The starting design is a 93-residue minibinder modelled against a plastocyanin-like domain-containing protein from Agaricomycetidae. Its first strand pairs with a target strand, and its first helix lies across the neighbouring loops. All structures and effects described here come from a prediction model, and real binding may differ.

Target sequence: MYFVQVEVGGNTSIPGGPVQFVPASISAPKGTVVTFRFSGVIAGNHTVTQSSFDKPCQLLDGGFDSGFIYVPSNITYGFPEWNLTITDDTKPIWYYCKQLVHLPHCTAAGMVGFSYRAINAPTSGSETFAAFQQAAKNSTGIPGQQEGTLKG

Starting binder sequence: MKDLMIIINQTANPDTGYETEYILSIGGKSITKKSTEDKQEESMRQAMSIHQKLAKKFGIDKDSTDEEKEEMFKFFNKHAKSNNWDDLEKALK

Predicted complex (target, then binder):
Amino acid sequence: MYFVQVEVGGNTSIPGGPVQFVPASISAPKGTVVTFRFSGVIAGNHTVTQSSFDKPCQLLDGGFDSGFIYVPSNITYGFPEWNLTITDDTKPIWYYCKQLVHLPHCTAAGMVGFSYRAINAPTSGSETFAAFQQAAKNSTGIPGQQEGTLKG
Amino acid sequence: MKDLMIIINQTANPDTGYETEYILSIGGKSITKKSTEDKQEESMRQAMSIHQKLAKKFGIDKDSTDEEKEEMFKFFNKHAKSNNWDDLEKALK
């Protein structure tokens, strides 16, 4: 079994700050367990929510959504882990944080990520992490983003 | 390892969407709770409350050794037998 870890929520001391996935782009073959660890150093209330490339910052119908996972700032160990098992590695998996409190994490902060599995990937293509992040930041008032019931 | 772990697993179900399972674990012992989508935030809040109360009650932090966590593990093991998160939370008050 292959394992990859993604940190959810950064901190004020690293590039990209406290509203991000680290790393934002991973390679995860079929059978990989991707562990999203909610380890931000400021009080965080984040999600891992599936989108499509074409509709960033919007929940994909039938897609995964961790729900809001709140971690107060005084937690320093035993951070919550949300696991995603990759069952199909022939297509990218696009995801974002749906949190809107203080600022929209997706549309304003570009808090997005993807799991890309591309054996024999096309040498040209428009569907990159950079393109996805830019499309998320260009989004304006996208319907379907949810206000969390927990406020950070 | 006697670290408190909070593990969230989701399983796709073609008929119902997603089922979310929350697992609190210390030293190989665990207590679990399944939540429908509308209860996920409540369940996560409860998990975090239990985490915070355990750490506070037993003085546990990131630098604590397994030996220092022994009393927390014994308490968890005693009050987790029913697999009822409300029972554990009541015991922590």

On the binder's first strand, Ile6 and Ile8 make backbone hydrogen bonds along the target's Glu81 to Asn83, while their side chains cover Pro80, Ile69 and Trp82. On the helix, Met44 and Met48 pack around target Pro80, and His51 and Gln52 meet the target loop from Pro72 to Gly78. Each mutant alters the binder and is compared with the baseline, the best design up to that point.

The first mutant combines M5R, Q10R and T36S. Met5 grazes target Glu81, Gln10 hydrogen-bonds to the Asp65 backbone and packs on Trp82, and Thr36 has no steady contact. The mutant far outperforms the start in silico and becomes the baseline. Arg5 forms a salt bridge with Glu81, and Arg10 lies against Phe64 and Trp82. Positive charge plausibly suits this acidic edge, though no mutation can be credited alone.

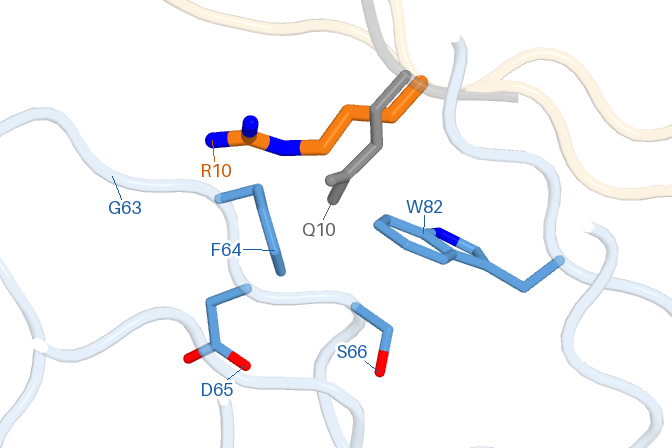
Q10R near target Phe64, Asp65 and Trp82, with the old side chain gray, the new one orange and the target blue. Only one of the repeated predictions is pictured each time, with dashes for its possible hydrogen bonds; some don't hold up in repeat predictions, and the text doesn't count them.

N9V and R45K replace a strand residue that hydrogen-bonds to target Asn83 and a helix residue resting on Tyr70. The pair is predicted to destabilize the complex greatly. Lys45 still reaches Tyr70, but Val9 has no polar group for Asn83, which may account for part of the loss.

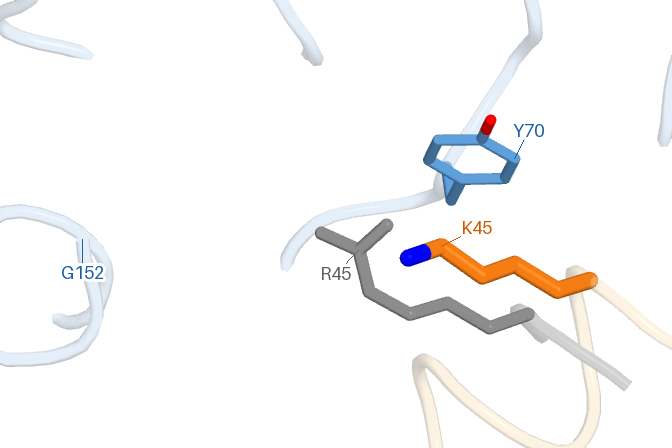
R45K beside target Tyr70 and Gly152.

R10Q reverts the arginine lying on target Phe64 and Trp82, and A55V enlarges a helix residue that just brushes Tyr77. A weaker binder is expected. Gln10 recovers its bond to the Asp65 backbone and Val55 packs on Tyr77, but binder Arg45 and Lys62 lose their contacts with Tyr70 and Tyr77. The lost charge or crowding near Tyr77 could be responsible.

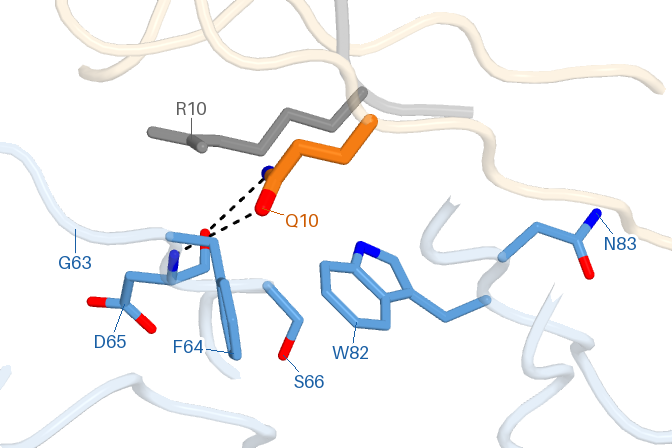
R10Q among target Phe64, Asp65, Trp82 and Asn83.

Arg10 changes again in R10K, paired with E37Y at a helix position that skims target Asp65. The mutant performs about the same in silico, and the baseline stays. Lys10 keeps only the Trp82 contact, while Tyr37 hydrogen-bonds to Asp65 and packs on Gly67. Lysine may be an adequate substitute, or the tyrosine may offset a loss.

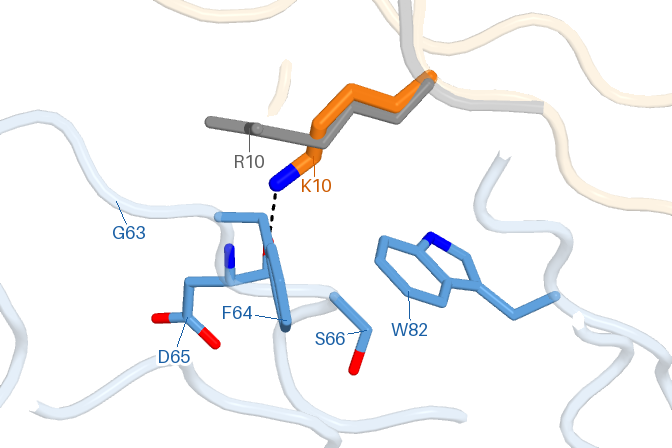
R10K near target Phe64, Asp65 and Trp82.

Y18M alters a second-strand residue lightly touching target Gly62, and M48K replaces the methionine spanning Tyr70, Pro72 and Pro80. By the model, this mutant is less likely to bind. The pose shifts and Met18 makes no steady contact. Lys48 bonds to the Ser73 backbone but leaves Tyr70 and Pro80, suggesting that a charged tip fits poorly among these rings.

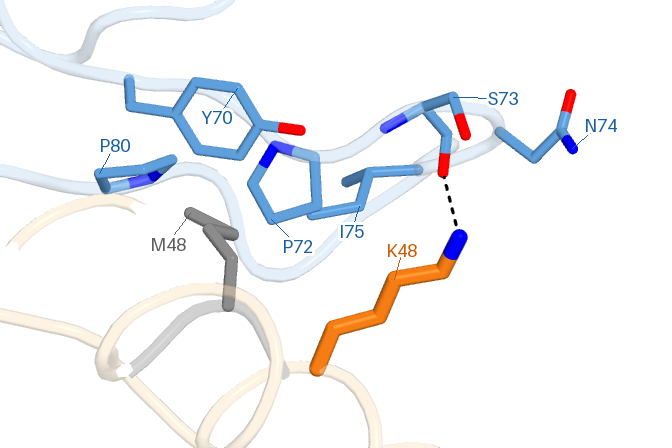
M48K with target Tyr70, Pro72, Ser73, Ile75 and Pro80.

In L24I and D61T, the second-strand leucine has no steady target contact and the loop aspartate only grazes Tyr77. Together they are predicted to stabilize the complex, and both are carried forward. Neither gains a contact, although binder Met44 now reaches Tyr70 and Arg45 bonds to the Lys151 backbone. Any benefit is probably indirect.

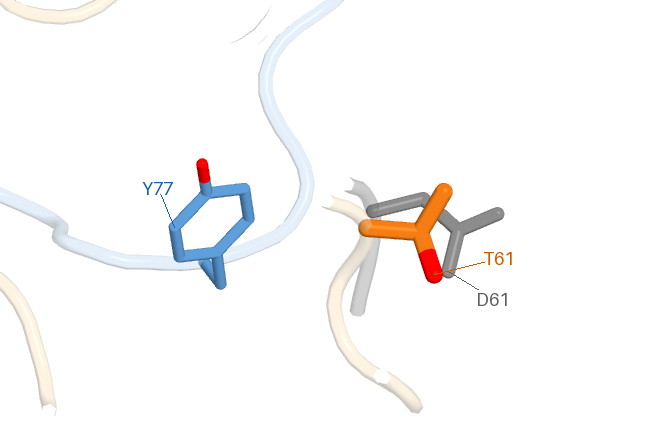
D61T next to target Tyr77.

I7R changes a strand residue at the fringe of target Glu81 and Asn83. It comes with H51S, at the histidine that packs on Ile75, Tyr77 and Gly78 and bonds to the Tyr77 backbone. The mutant underperforms badly in silico. Arg7 gains a salt bridge with Glu81, but Ser51 scarcely reaches the loop. Serine seems too short to supply the ring's packing and hydrogen bond.

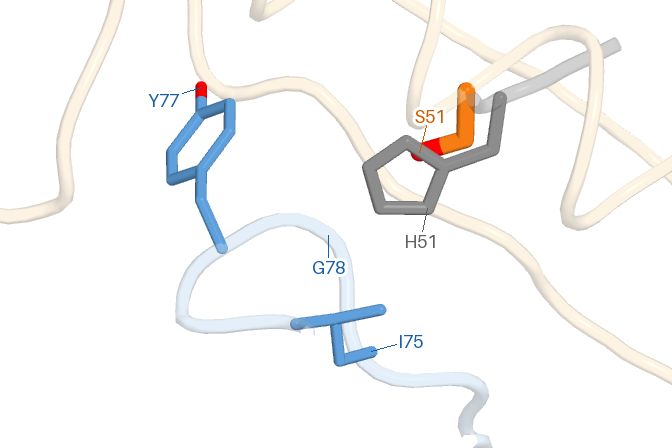
H51S facing target Ile75, Tyr77 and Gly78.

M44I and R45M change helix neighbours: Met44 covers target Ile69, Tyr70 and Pro80, and Arg45 touches Tyr70 and bonds to the Lys151 backbone. The result is expected to be a much weaker binder. Met45 packs on Tyr70 and Pro72 without that bond, and both Ile44 and binder Ile8 lose Pro80. The shorter, branched isoleucine may leave a gap where helix and strand meet.

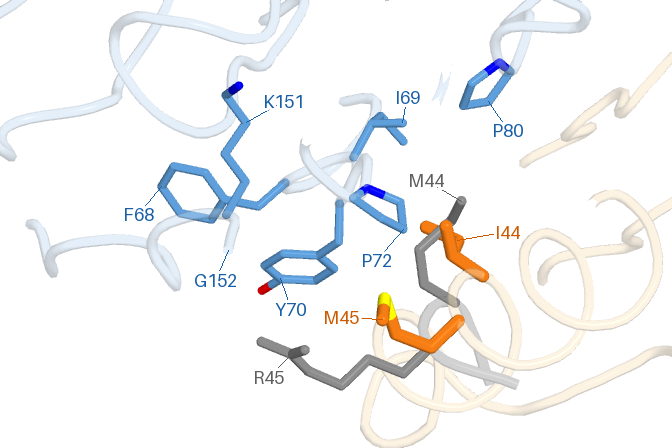
M44I and R45M near target Ile69, Tyr70, Pro72, Pro80 and Lys151.

The next mutant carries A12L, at a strand position skirting target Gly62 and Gly63, and Q52L, at the glutamine that packs on Pro72 and bonds to Asn74. Predicted stability is essentially unchanged, and neither is kept. Leu12 finds no partner, while Leu52 packs on Pro72 and Ile75. Nonpolar contact may compensate for the lost hydrogen bond.

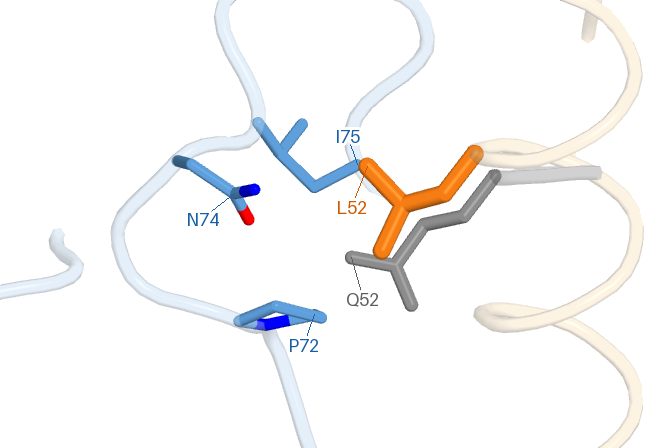
Q52L beside target Pro72, Asn74 and Ile75.

I6L, Y18W and Q52R arrive together. Ile6 sits on target Pro80, Tyr18 now bonds to the Gly63 backbone and packs on Asp65, and Gln52 contacts Pro72 and Asn74. The model makes this mutant far less likely to bind. Leu6 keeps its contacts, but in a shifted pose Trp18 lies on target Phe64 and Leu84, and Arg52 on Tyr70 and Pro72. The larger side chains may push the binder out of place.

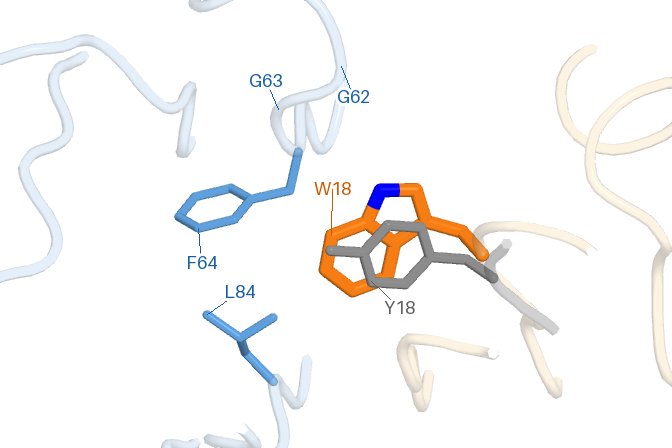
Y18W near target Gly63, Phe64 and Leu84, with the old binder overlaid on the new pose.

R5N, R10H and K62Q replace three basic residues. Arg5 pairs with target Glu81, Arg10 in this baseline forms a salt bridge with Asp65, and binder Lys62 rests on Thr76 and Tyr77. Strong destabilization is predicted. Both salt bridges vanish, although His10 packs on Phe64 and Trp82, and Gln62 bonds to Thr76. The combined loss of positive charge is a plausible cause.

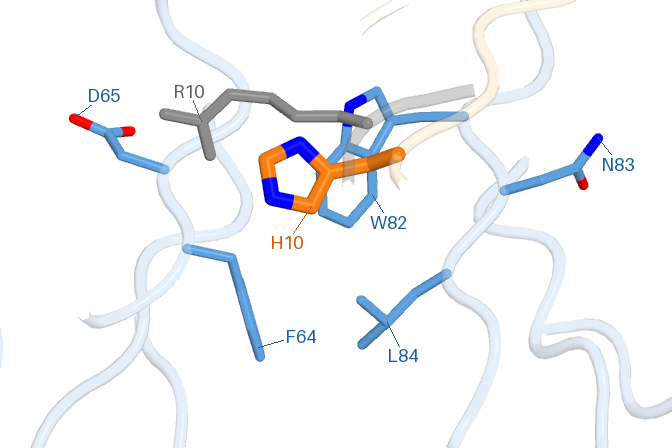
R10H near target Phe64, Asp65 and Trp82, with the old binder overlaid on the new pose.

S43T and N84S affect a helix residue and a loop residue of the binder, neither in steady contact with the target. This mutant outperforms the baseline in silico and replaces it. The new residues also stay clear of the target. Binder Ile8 and Asn9 regain hydrogen bonds to Asn83, and Arg10 trades Asp65 for Phe64. A subtle reseating of the strand is possible, but the contacts do not establish a cause.

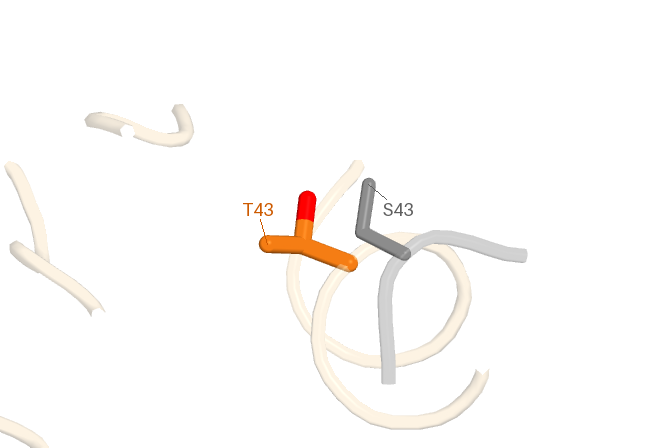
S43T, with no target residue close enough to be drawn.

I7L modifies the strand residue bordering target Glu81 and Asn83, and A55R replaces an alanine now packed on Tyr77. Binding is expected to be far weaker. Leu7 packs on Glu81 and Arg55 hydrogen-bonds to Tyr77, while binder Ile8 and Asn9 lose their bonds to Asn83. As with valine, extra bulk at position 55 may disturb the fit, though leucine could also loosen the strand.

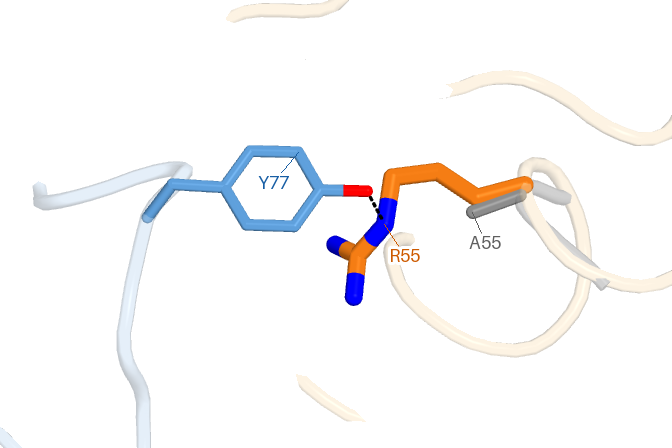
A55R against target Tyr77, with the old binder overlaid on the new pose.

E41W, M44K and I60V alter residues that pack, respectively, on target Phe68, on the patch of Ile69, Tyr70 and Pro80, and on Tyr77. The mutant falls far short of the baseline in silico. The model cannot place it reliably, so its contacts are unknown. Burying a lysine in the nonpolar patch is one likely problem.

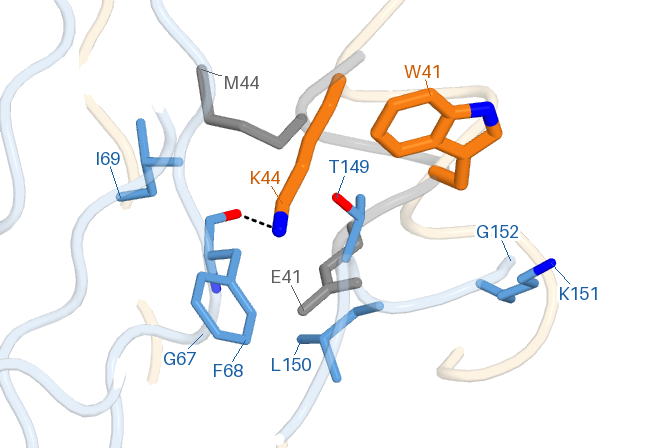
M44K and E41W with target Phe68, Ile69 and Thr149 to Gly152.

I7L returns alongside E41Q and R45N. Ile7 is marginal to the interface, while Glu41 and Arg45 lie on target Phe68 and Tyr70. These mutations are predicted to destabilize the complex severely. The pose moves, Gln41 takes up Tyr70, Asn45 hardly reaches it, and binder Ile8 loses Pro80 and Trp82. Asparagine may be too short here, but the longer lysine and methionine also accompanied large losses, so length is unlikely to be the whole explanation.

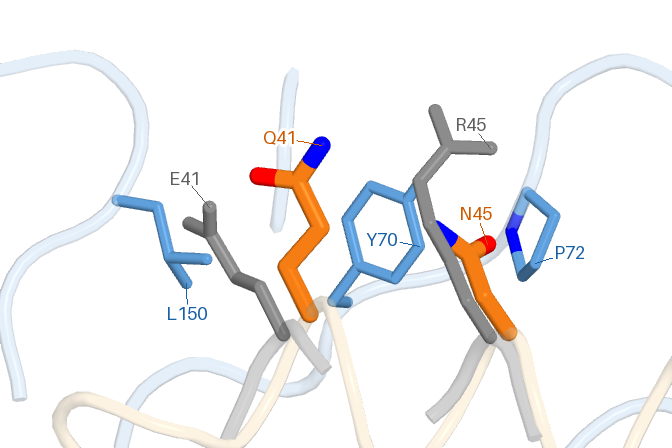
E41Q and R45N near target Tyr70, Pro72 and Leu150, with the old binder overlaid on the new pose.

R5K changes the salt-bridge partner of target Glu81, and Q40L a helix residue hovering over Asp65 to Gly67. By the model, binding is about as likely as before, and the baseline is retained. Lys5 only brushes Glu81 and Leu40 has no steady contact. The bridge itself thus appears dispensable, at least while a positive charge remains.

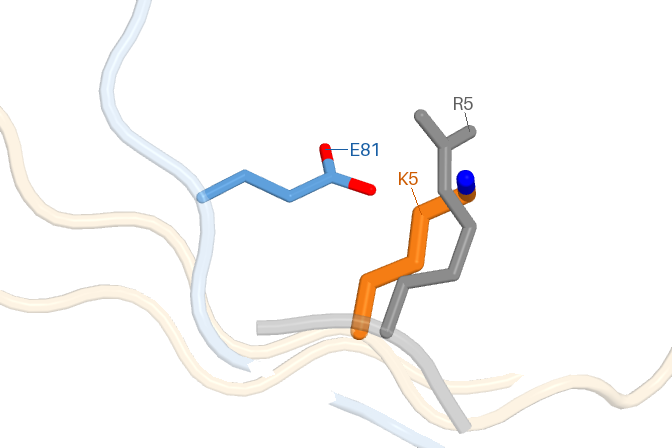
R5K next to target Glu81.

I6V shortens the residue that covers target Pro80 and pairs with the Glu81 backbone, and E41R reverses the charge of the residue on Phe68. The mutant underperforms in silico. Val6 preserves its contacts, but Arg41 leaves the target and the binder strand's bonds to Asn83 disappear. Thinner cover on Pro80 or the loss of Phe68 could explain the decline.

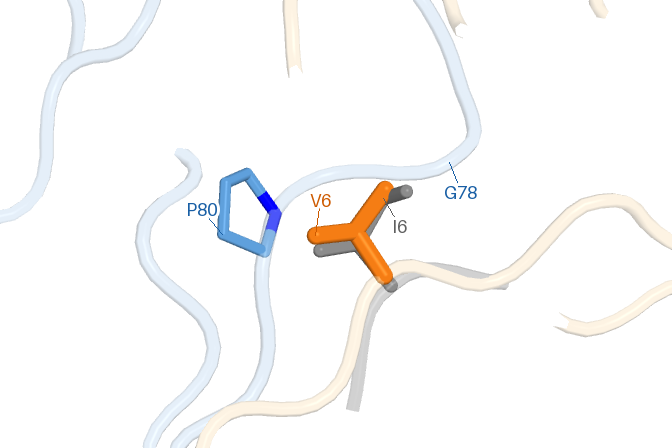
I6V near target Gly78 and Pro80.

The best design overall carries M5R, Q10R, L24I, T36S, S43T, D61T and N84S. It has a confidently predicted interface and is expected to be a far stronger binder than the start.

Final binder sequence: MKDLRIIINRTANPDTGYETEYIISIGGKSITKKSSEDKQEETMRQAMSIHQKLAKKFGITKDSTDEEKEEMFKFFNKHAKSNSWDDLEKALK

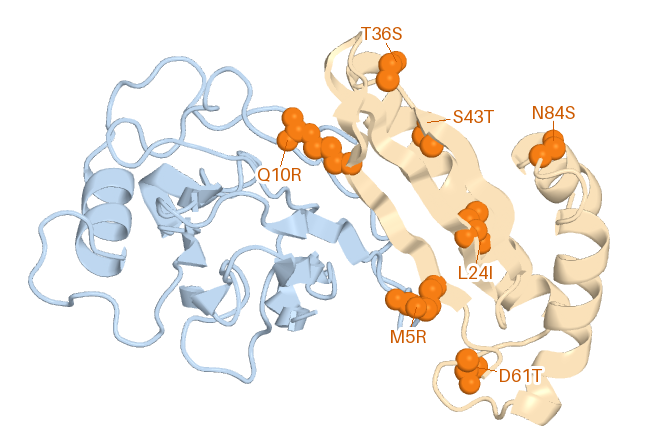
The final complex, with the target pale blue, the binder pale orange and side chains that differ from the start as orange spheres.

Against this target, the predictions favor a binder strand paired with Glu81 to Asn83, with isoleucines at positions 6 and 8 covering Pro80 and Trp82, and a polar Asn9 facing Asn83. They favor positive residues at 5 and 10, near target Glu81 and Asp65, with lysine tolerated. On the helix, they favor flexible, nonpolar methionines at 44 and 48 over the patch formed by Ile69, Tyr70, Pro72 and Pro80. They also favor keeping Glu41 and Arg45 on target Phe68 and Tyr70, and His51 and a small Ala55 against Tyr77. Position 52 accepts glutamine or leucine.

The predictions disfavor lysine in the nonpolar patch, a short side chain at 51, added bulk at 55, replacing Ile7 or Tyr18, and stripping several positive charges at once. Because every mutant combines mutations, these preferences are inferences. New salt bridges and hydrogen bonds repeatedly fail to make up for lost contacts elsewhere, whereas some modest substitutions outside the contact surface improve the modelled complex.